The target is a DUF2815 domain-containing protein from Cyanophyceae.

Target sequence: MAKDIFRTPLAEVRWAHLITPRHQLDKSKPKAWTCDLLLPNNNEQAQSFLLAMEDQFIALHGSRKRRAEKGFPWKPDKEKPSELTAVRFKVPQFQRRDGSLSEGPRIVDAKKQPWEGAAIGNGSKVVVAFDIYDWDGENGCGMTFQPRAVQVVEFVPYEQVDPTDSFEEQEGYTAAGGWDVDDDEEAAF

Starting minibinder: DRDDRQLREFARRYYPEEMEAHERGEGLPDLQAIINAMLDMMPEDDDDLRQRLYNRARNDPDFFR

Predicted starting complex, target first:
């Protein structure tokens, strides 16, 4: 049975971990590629998308199945609940039998050229192509949106504060050295 | 059992090479990894379900048929 691919409207992304999968809080869980999209509540295209996803729930589970409380991968935004709906995308990195790891979503720019690997900062505007994992738990059923491709239409670089920015240059010993900071943070859901 | 059917479907969909190797008699797949990956797709963590699925899949040679 072939999986259907769906597309989001163009939307602001938050907490994107789409290039390097992030560690989850529970270290026994696989790493995962994640992001949140912010859909405006007063935008017709965004609301039509959410209604179409509610129809997908019915298509996948039937009209008589009980939806779990967290069965939809979206909720009102914690900061602006009357204005925005946050939609979560997640796909775990699976390890194959030969030890190789599954690949994350393909990332392209506005002209569909391969993305150069720069981290995608909060406020960027993207379109996510995804498929749906339909699950059925003890407390009801639901859906998880798995990102398969991402188009970056407007790019805001991820900016990390370098803790050495406050240091002044001084005379003294010098050795090769900077440090890379990989500062991952999981958004609450 | 719904949970067993769901695990079999998940494993066939996301671990097809491991399922094919198991069908050829090359031993059990990494059940903990597969079960953890499936449960990670759900919003709730259920240690009791994890253990039950592991025990049933490990102890039934026909589990994935």
């Amino acid at each position: 049975m072939a999986k259907d691919i769906f597309r989001t409207p163009l939307a602001e992304v938050r907490w994107a971990h789409l290039i390097t999968p992030r560690h989850q809080l529970d270290k026994s869980k696989p790493k995962a590629w994640t992001c949140d999209l912010l859909l405006p509540n007063n935008n017709e295209q965004a609301q039509s998308f959410l209604l179409a996803m509610e129809d997908q729930f019915i298509a996948l589970h039937g009209s008589r199945k009980r939806r779990a409380e967290k069965g939809f991968p979206w909720k009102p935004d914690k900061e602006k609940p009357s204005e925005l709906t946050a939609v979560r995308f997640k796909v775990p990195q699976f390890q194959r039998r030969d030890g190789s790891l599954s690949e994350g979503p393909r990332i392209v720019d506005a002209k569909k050229q391969p993305w150069e690997g720069a981290a995608i900062g909060n406020g960027s505007k993207v379109v996510v192509a995804f498929d749906i994992y339909d699950w059925d738990g003890e407390n009801g059923c639901g859906m998880t949106f798995q990102p398969r491709a991402v188009q970056v239409v407007e790019f805001v670089p991820y900016e990390q504060v370098d803790p050495t920015d406050s240091f002044e240059e001084q005379e003294g010993y010098t050795a090769a050295g900077g440090w890379d900071v990989d500062d991952d943070e999981e958004a609450a859901f | 059992d719904r949970d067993d059917r769901q695990l079999r479907e998940f494993a066939r969909r996301y671990y097809p090479e491991e399922m094919e190797a198991h069908e050829r008699g090359e031993g059990l797949p990494d059940l903990q990894a597969i079960i953890n990956a499936m449960l990670d797709m759900m919003p709730e963590d259920d240690d009791d379900l994890r253990q039950r699925l592991y025990n049933r899949a490990r102890n039934d040679p026909d589990f994935f048929r």

Every structure and outcome below is a computed prediction, and none has been tested by experiment.

## Round 1: N36D

Does the binder mutation N36D compromise predicted binding? Yes, the variant is expected to bind less well. It puts a negative charge in place of a neutral amide in helix 3. Neither design can be placed reliably on the target, so contacts cannot explain the drop. The starting design remains the parent, the best design so far and the basis for the next mutation.

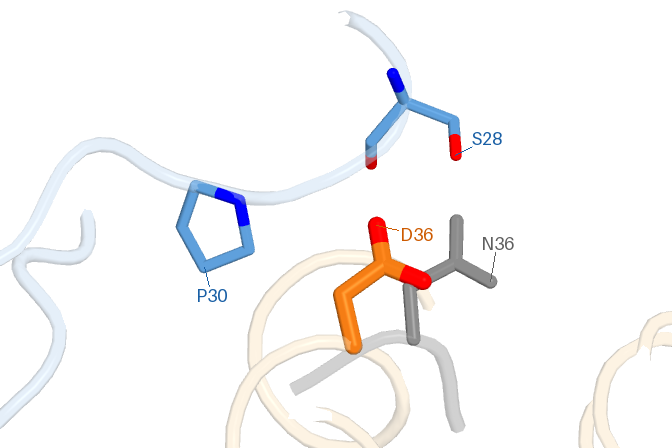
N36D near the target's Ser28 and Pro30, with the old side chain in gray, the new one in orange and target residues in blue. Each close-up shows one of several predicted models, with close polar atoms joined by dashes; the discussion ignores those that don't recur across predictions.

## Round 2: A37W

Is A37W bad news for binding? No, the prediction is about the same as the parent's. Tryptophan offers far more hydrophobic surface than alanine at this helix 3 position, but the binder still finds no convincing place to sit. Ala37 stays.

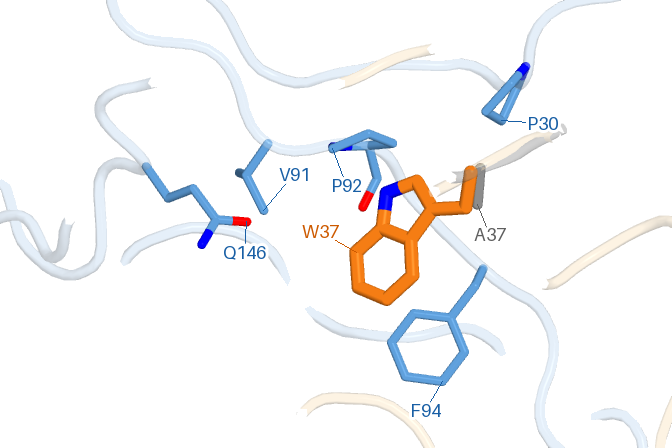
A37W with the target's Pro30, Val91, Pro92, Phe94 and Gln146.

## Round 3: Y15I

Does Y15I leave binding intact? Yes, and it is predicted to improve it. The binder now takes up a well-defined position, with Ile15, in the loop after helix 1, resting against the target's Phe94. A compact, branched hydrocarbon plausibly fits that ring better than a long tyrosine with a polar tip. This variant becomes the parent.

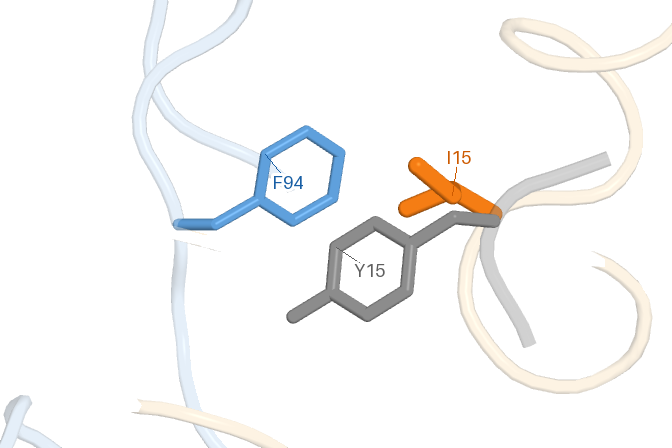
Y15I beside the target's Phe94, with the old binder laid onto the new pose.

## Round 4: E18D and N36D

How do E18D and N36D together affect the bound state? The model finds it destabilised. In helix 2, Glu18 lies against the target's Phe94 and forms a salt bridge with Arg96. The shorter Asp18 gives up both, though it still touches Arg96 and adds a hydrogen bond to the Arg97 backbone. Asp36 only grazes the target's Ser28, where Asn36 had no lasting contact.

Elsewhere, the binder's Arg2 and Glu17 gain salt bridges, while its Tyr14 loses its hold on the target's Val91 and Pro92. The cost cannot be assigned to either mutation, and neither is kept.

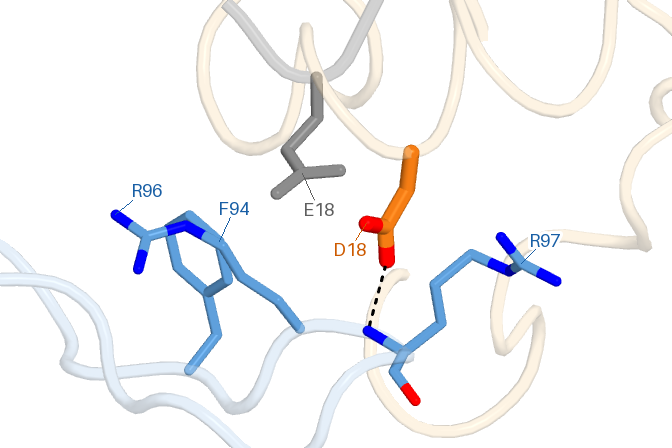
E18D with the target's Phe94, Arg96 and Arg97.

## Round 5: Q6E

Does Q6E raise binding? It doesn't; predicted binding falls sharply. Gln6, in helix 1, hydrogen bonds to the backbone of the target's Asp136, and with glutamate there the binder's placement becomes uncertain. The two side chains are nearly the same shape, so the likely trouble is a negative charge close to the target's Asp134 and Asp136. Gln6 stays.

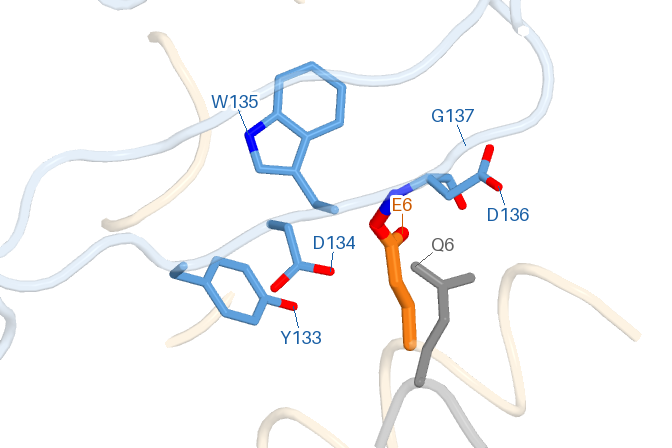
Q6E alongside the target's stretch from Tyr133 to Gly137.

## Round 6: I15Y and R50K

Is binding enhanced by I15Y with R50K? No, it is predicted to be diminished. Ile15's contact with the target's Phe94 goes, along with any dependable binding position. Arg50, in helix 4, has no lasting target contact in the parent. The return of tyrosine is the likelier cause given round 3, although Lys50 may contribute. The parent stands.

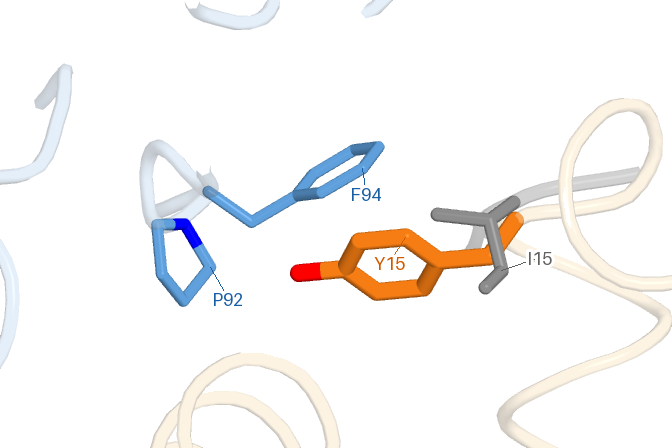
I15Y near the target's Pro92 and Phe94, with the variant laid onto the parent's pose.

## Round 7: D45Q and D46Y

Do D45Q and D46Y compromise binding? Yes, severely, according to the prediction. Both sit in the loop before helix 4. Asp45 makes no persistent contact, while Asp46 touches the target's Glu138 and hydrogen bonds to its backbone, despite their shared charge.

Removing that repulsion might look helpful, yet the variant no longer docks convincingly. The aspartates may help shape the loop, or tyrosine may be too bulky here. The pair is discarded.

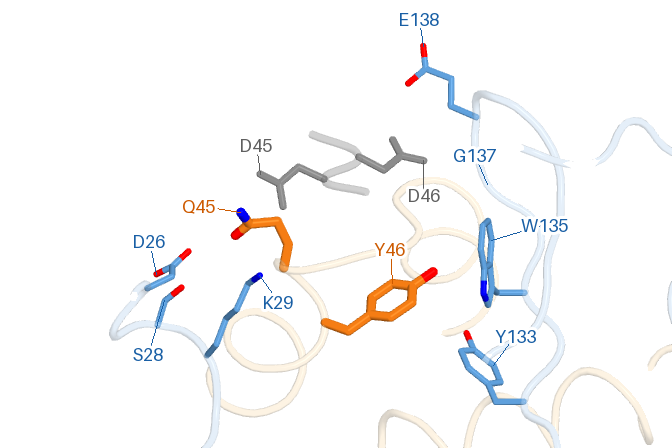
D45Q and D46Y with target residues including Asp26, Trp135 and Glu138, the variant laid onto the parent's pose.

## Round 8: I15L

Is I15L bad news for binding? Yes, predicted binding suffers badly. Ile15 nestles against the target's Phe94, but with leucine the model cannot settle on a placement. The two residues are isomers, and isoleucine branches closer to the backbone. Since tyrosine also fares poorly, this position seems to need a particular shape as well as hydrophobicity. Ile15 stays.

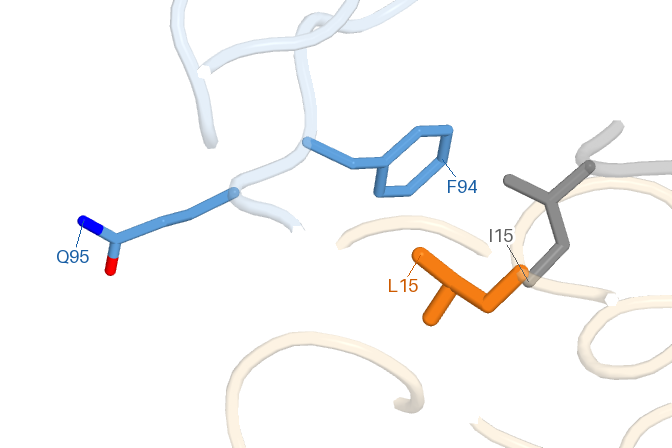
I15L with the target's Phe94 and Gln95.

## Round 9: D3Y

Does D3Y leave binding intact? Yes, and the predicted improvement is large. Asp3, near the start of helix 1, has no regular partner on the target. Tyr3 lies against the target's Gly137 and hydrogen bonds to the Glu138 backbone. Glycine leaves the backbone exposed for a ring to cover, and removing a negative charge beside this acidic loop probably helps too.

Other binder contacts shift. Arg2 reaches Gly137, Arg5 forms a salt bridge with Asp136, and Tyr14 leaves Val91 and Pro92 for Tyr133, while Arg13 loses a hydrogen bond to Arg148. This is the new parent.

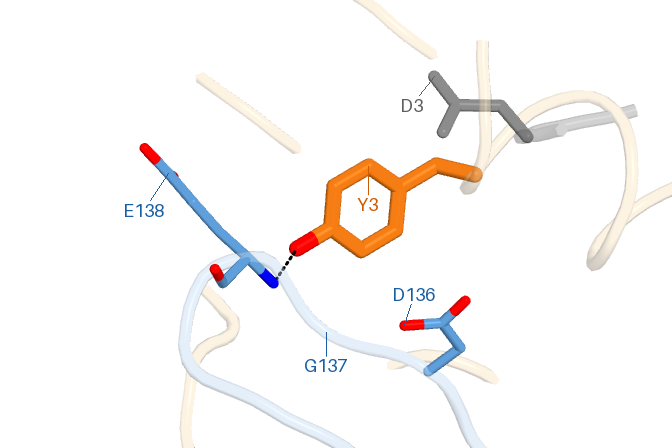
D3Y with the target's Asp136, Gly137 and Glu138.

## Round 10: R5K and E18R

What do R5K and E18R do to the bound state? It is strongly destabilised in the model. In the parent, Arg5 pairs with the target's Asp136, and Glu18 sits against Arg96 and Arg97, hydrogen bonding to the latter's backbone. The variant has no reliable docked position.

Lysine preserves the charge at position 5, whereas Arg18 brings a positive charge toward the target's arginines. That makes E18R the stronger suspect, though it is not tested alone. Both mutations are dropped.

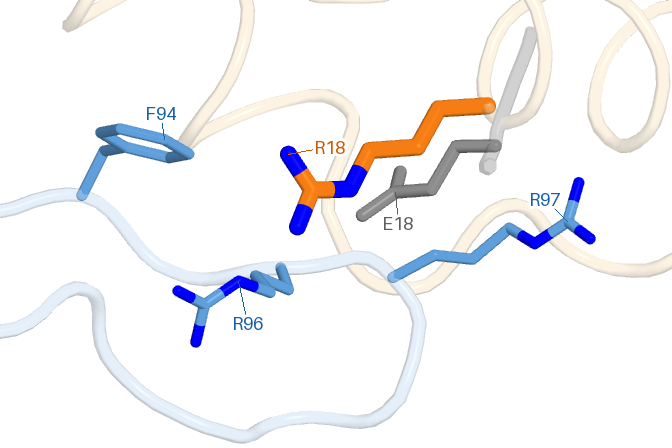
E18R near the target's Phe94, Arg96 and Arg97, with the variant laid onto the parent's pose.

## Round 11: R13Q and E44D

Do R13Q and E44D raise binding? They don't; they are predicted to lower it greatly. Arg13, in helix 1, leans on the target's Lys3 despite the like charges, while Gln13 only brushes Lys3, Gln146 and Arg148. In the binder's loop, Asp44 keeps Glu44's hydrogen bond to the target's Asn139.

The binder's Tyr14 moves from Tyr133 to Pro92 and Phe94, and its Met41 gains contact with Lys90. The Arg5 salt bridge and Asp40's backbone hydrogen bond to Lys90 both disappear. These losses may outweigh any relief from repulsion, and the parent is retained.

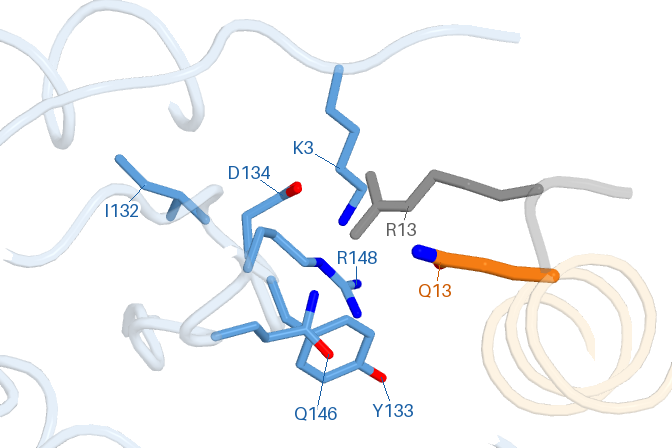
R13Q with target residues including Lys3, Gln146 and Arg148.

## Round 12: Q6E

Is binding enhanced by Q6E now that the parent carries Tyr3? No, it is again predicted to be much weaker. This time the binder stays docked. Glu6 keeps Gln6's hydrogen bond to the target's Asp136 backbone and adds one to Tyr133, but no longer fits closely against Asp136.

The binder's Arg2, Tyr3 and Tyr14 gain contacts, while its Asp40 loses the backbone hydrogen bond to Lys90. As in round 5, extra hydrogen-bonding potential seems unable to pay for a negative charge on an acidic surface. Gln6 is kept.

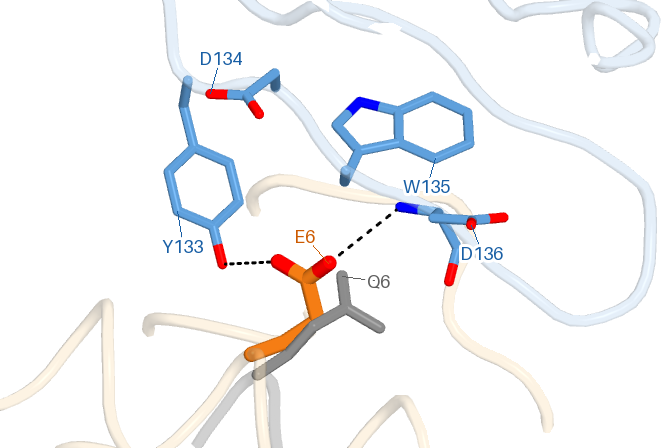
Q6E with the target's Tyr133, Asp134, Trp135 and Asp136.

## Round 13: R2I and E18D

Do R2I and E18D compromise binding? No, predicted binding is essentially intact. In helix 1, Ile2 keeps Arg2's contact with the target's Gly137 but loses Asp136, salt bridge included. Asp18 holds on to Arg97 and lets go of Arg96, and the binder's Tyr3 gains contact with Glu138. The salt bridge from position 2 appears dispensable, unless other changes offset its loss. With no clear gain, the parent stays.

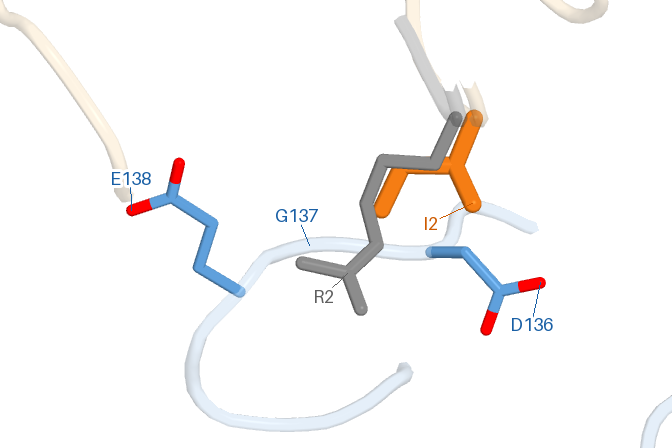
R2I with the target's Asp136, Gly137 and Glu138.

## Round 14: E9R and E18D

Are E9R and E18D bad news for binding? No, good news: predicted binding rises. Glu9, in helix 1, has no stable target contact, but Arg9 forms a salt bridge with the target's Asp134 and hydrogen bonds to its backbone. Asp18 again keeps Arg97 and leaves Arg96. The binder's Phe10 also meets Phe94, and its Arg50 hydrogen bonds to Ser28.

Reversing the charge beside an acidic strand is an attractive explanation, especially as E18D brings no gain in its earlier pairings. Neither mutation is tested alone, however, and both pass into the new parent.

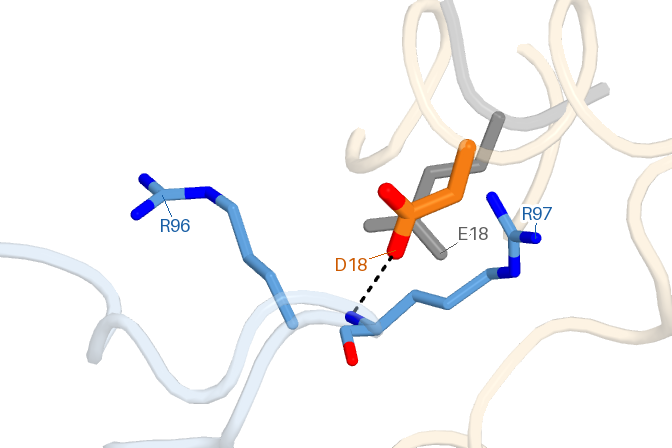
E18D with the target's Arg96 and Arg97.

## Round 15: E26W and D40K

Do E26W and D40K leave binding intact? No, they are predicted to impair it heavily. Glu26, in a binder loop, holds the target's Arg97 through a salt bridge and a backbone hydrogen bond. Asp40, in helix 3, does the same with Lys90, and also contacts Gln24 and Pro30.

The variant docks differently, with Trp26 making no lasting contact and Lys40 ending up against Arg97. Losing the acidic partners of these basic residues probably undoes the original arrangement. Neither mutation is carried forward.

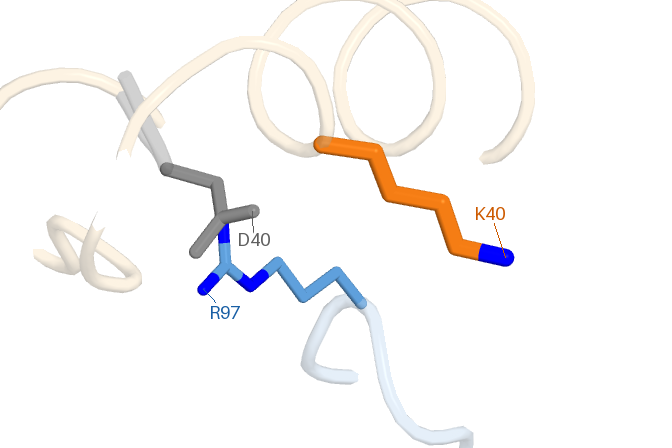
D40K near the target's Arg97, with the old binder laid onto the new pose.

## Round 16: D30N

How does D30N affect the bound state? Its predicted stability is about the same. Asp30, in a binder loop, just skims the target's Gln95, and Asn30 is similarly light on Gln95, Arg96 and Arg97. Some contacts made by the binder's Phe10, Glu44 and Arg50 drop away without evident cost. Position 30 seems peripheral, and Asp30 stays.

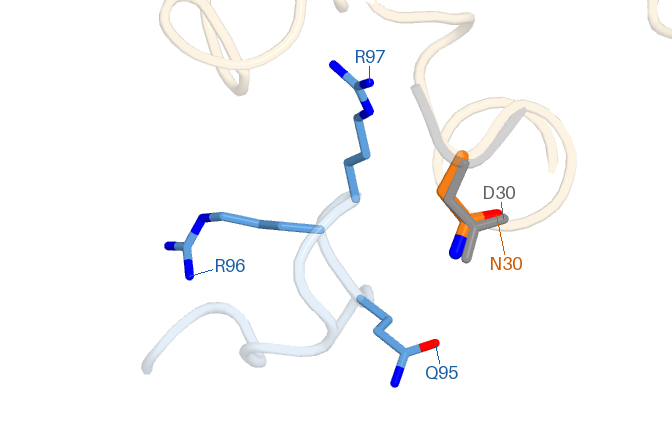
D30N with the target's Gln95, Arg96 and Arg97.

## Round 17: R2K

Does R2K raise binding? It doesn't; predicted binding is flat. Lys2 keeps the salt bridge to the target's Asp136 and trades Arg2's close contact with Gly137 for a hydrogen bond to its backbone. The binder's Arg50 loses its link to Ser28. Either positive side chain appears to serve, and the parent is unchanged.

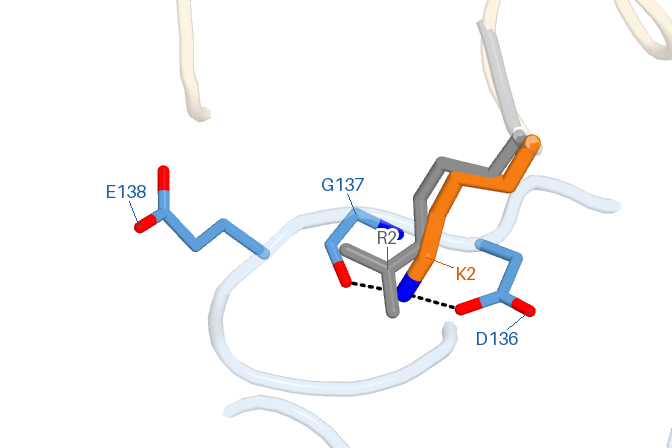
R2K with the target's Asp136, Gly137 and Glu138.

## What this target wants

The best design comes from round 14 and carries D3Y, E9R, Y15I and E18D. It is predicted to bind far better than the start, with a confidently modelled interface.

Final sequence: DRYDRQLRRFARRYIPEDMEAHERGEGLPDLQAIINAMLDMMPEDDDDLRQRLYNRARNDPDFFR

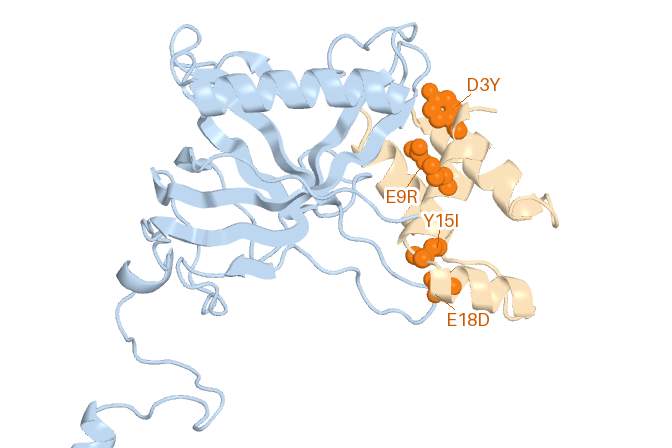
The final complex, with the target in pale blue, the binder in pale orange and side chains that differ from the start as orange spheres.

Along the target's acidic stretch from Asp134 to Glu138, the predictions favor a binder with neutral or positive side chains. That means an aromatic Tyr3 over Gly137, a neutral Gln6 at the Asp136 backbone and, probably, a positive Arg9 facing Asp134. Position 2 is more forgiving.

Around the target's Pro92, Phe94 and Tyr133, they favor closely fitted hydrophobic groups, with isoleucine preferred at binder position 15. The binder's Phe10, Tyr14, Ala37 and Met41 fill out this patch, and its Met42 and Pro43 cover Trp135, though none of these is varied in a well-docked design.

The target's basic residues appear to want acidic partners: the binder's Asp18 and Glu26 at Arg97, and Asp40 at Lys90. That evidence comes from paired mutations, as does the case for keeping Arg13 and the acidic loop from Glu44 to Asp46.

The predictions argue against glutamate at position 6, leucine or tyrosine at 15 and, less certainly, positive charge at 18 or 40. They also give no support to removing a residue merely because it sits near a like charge.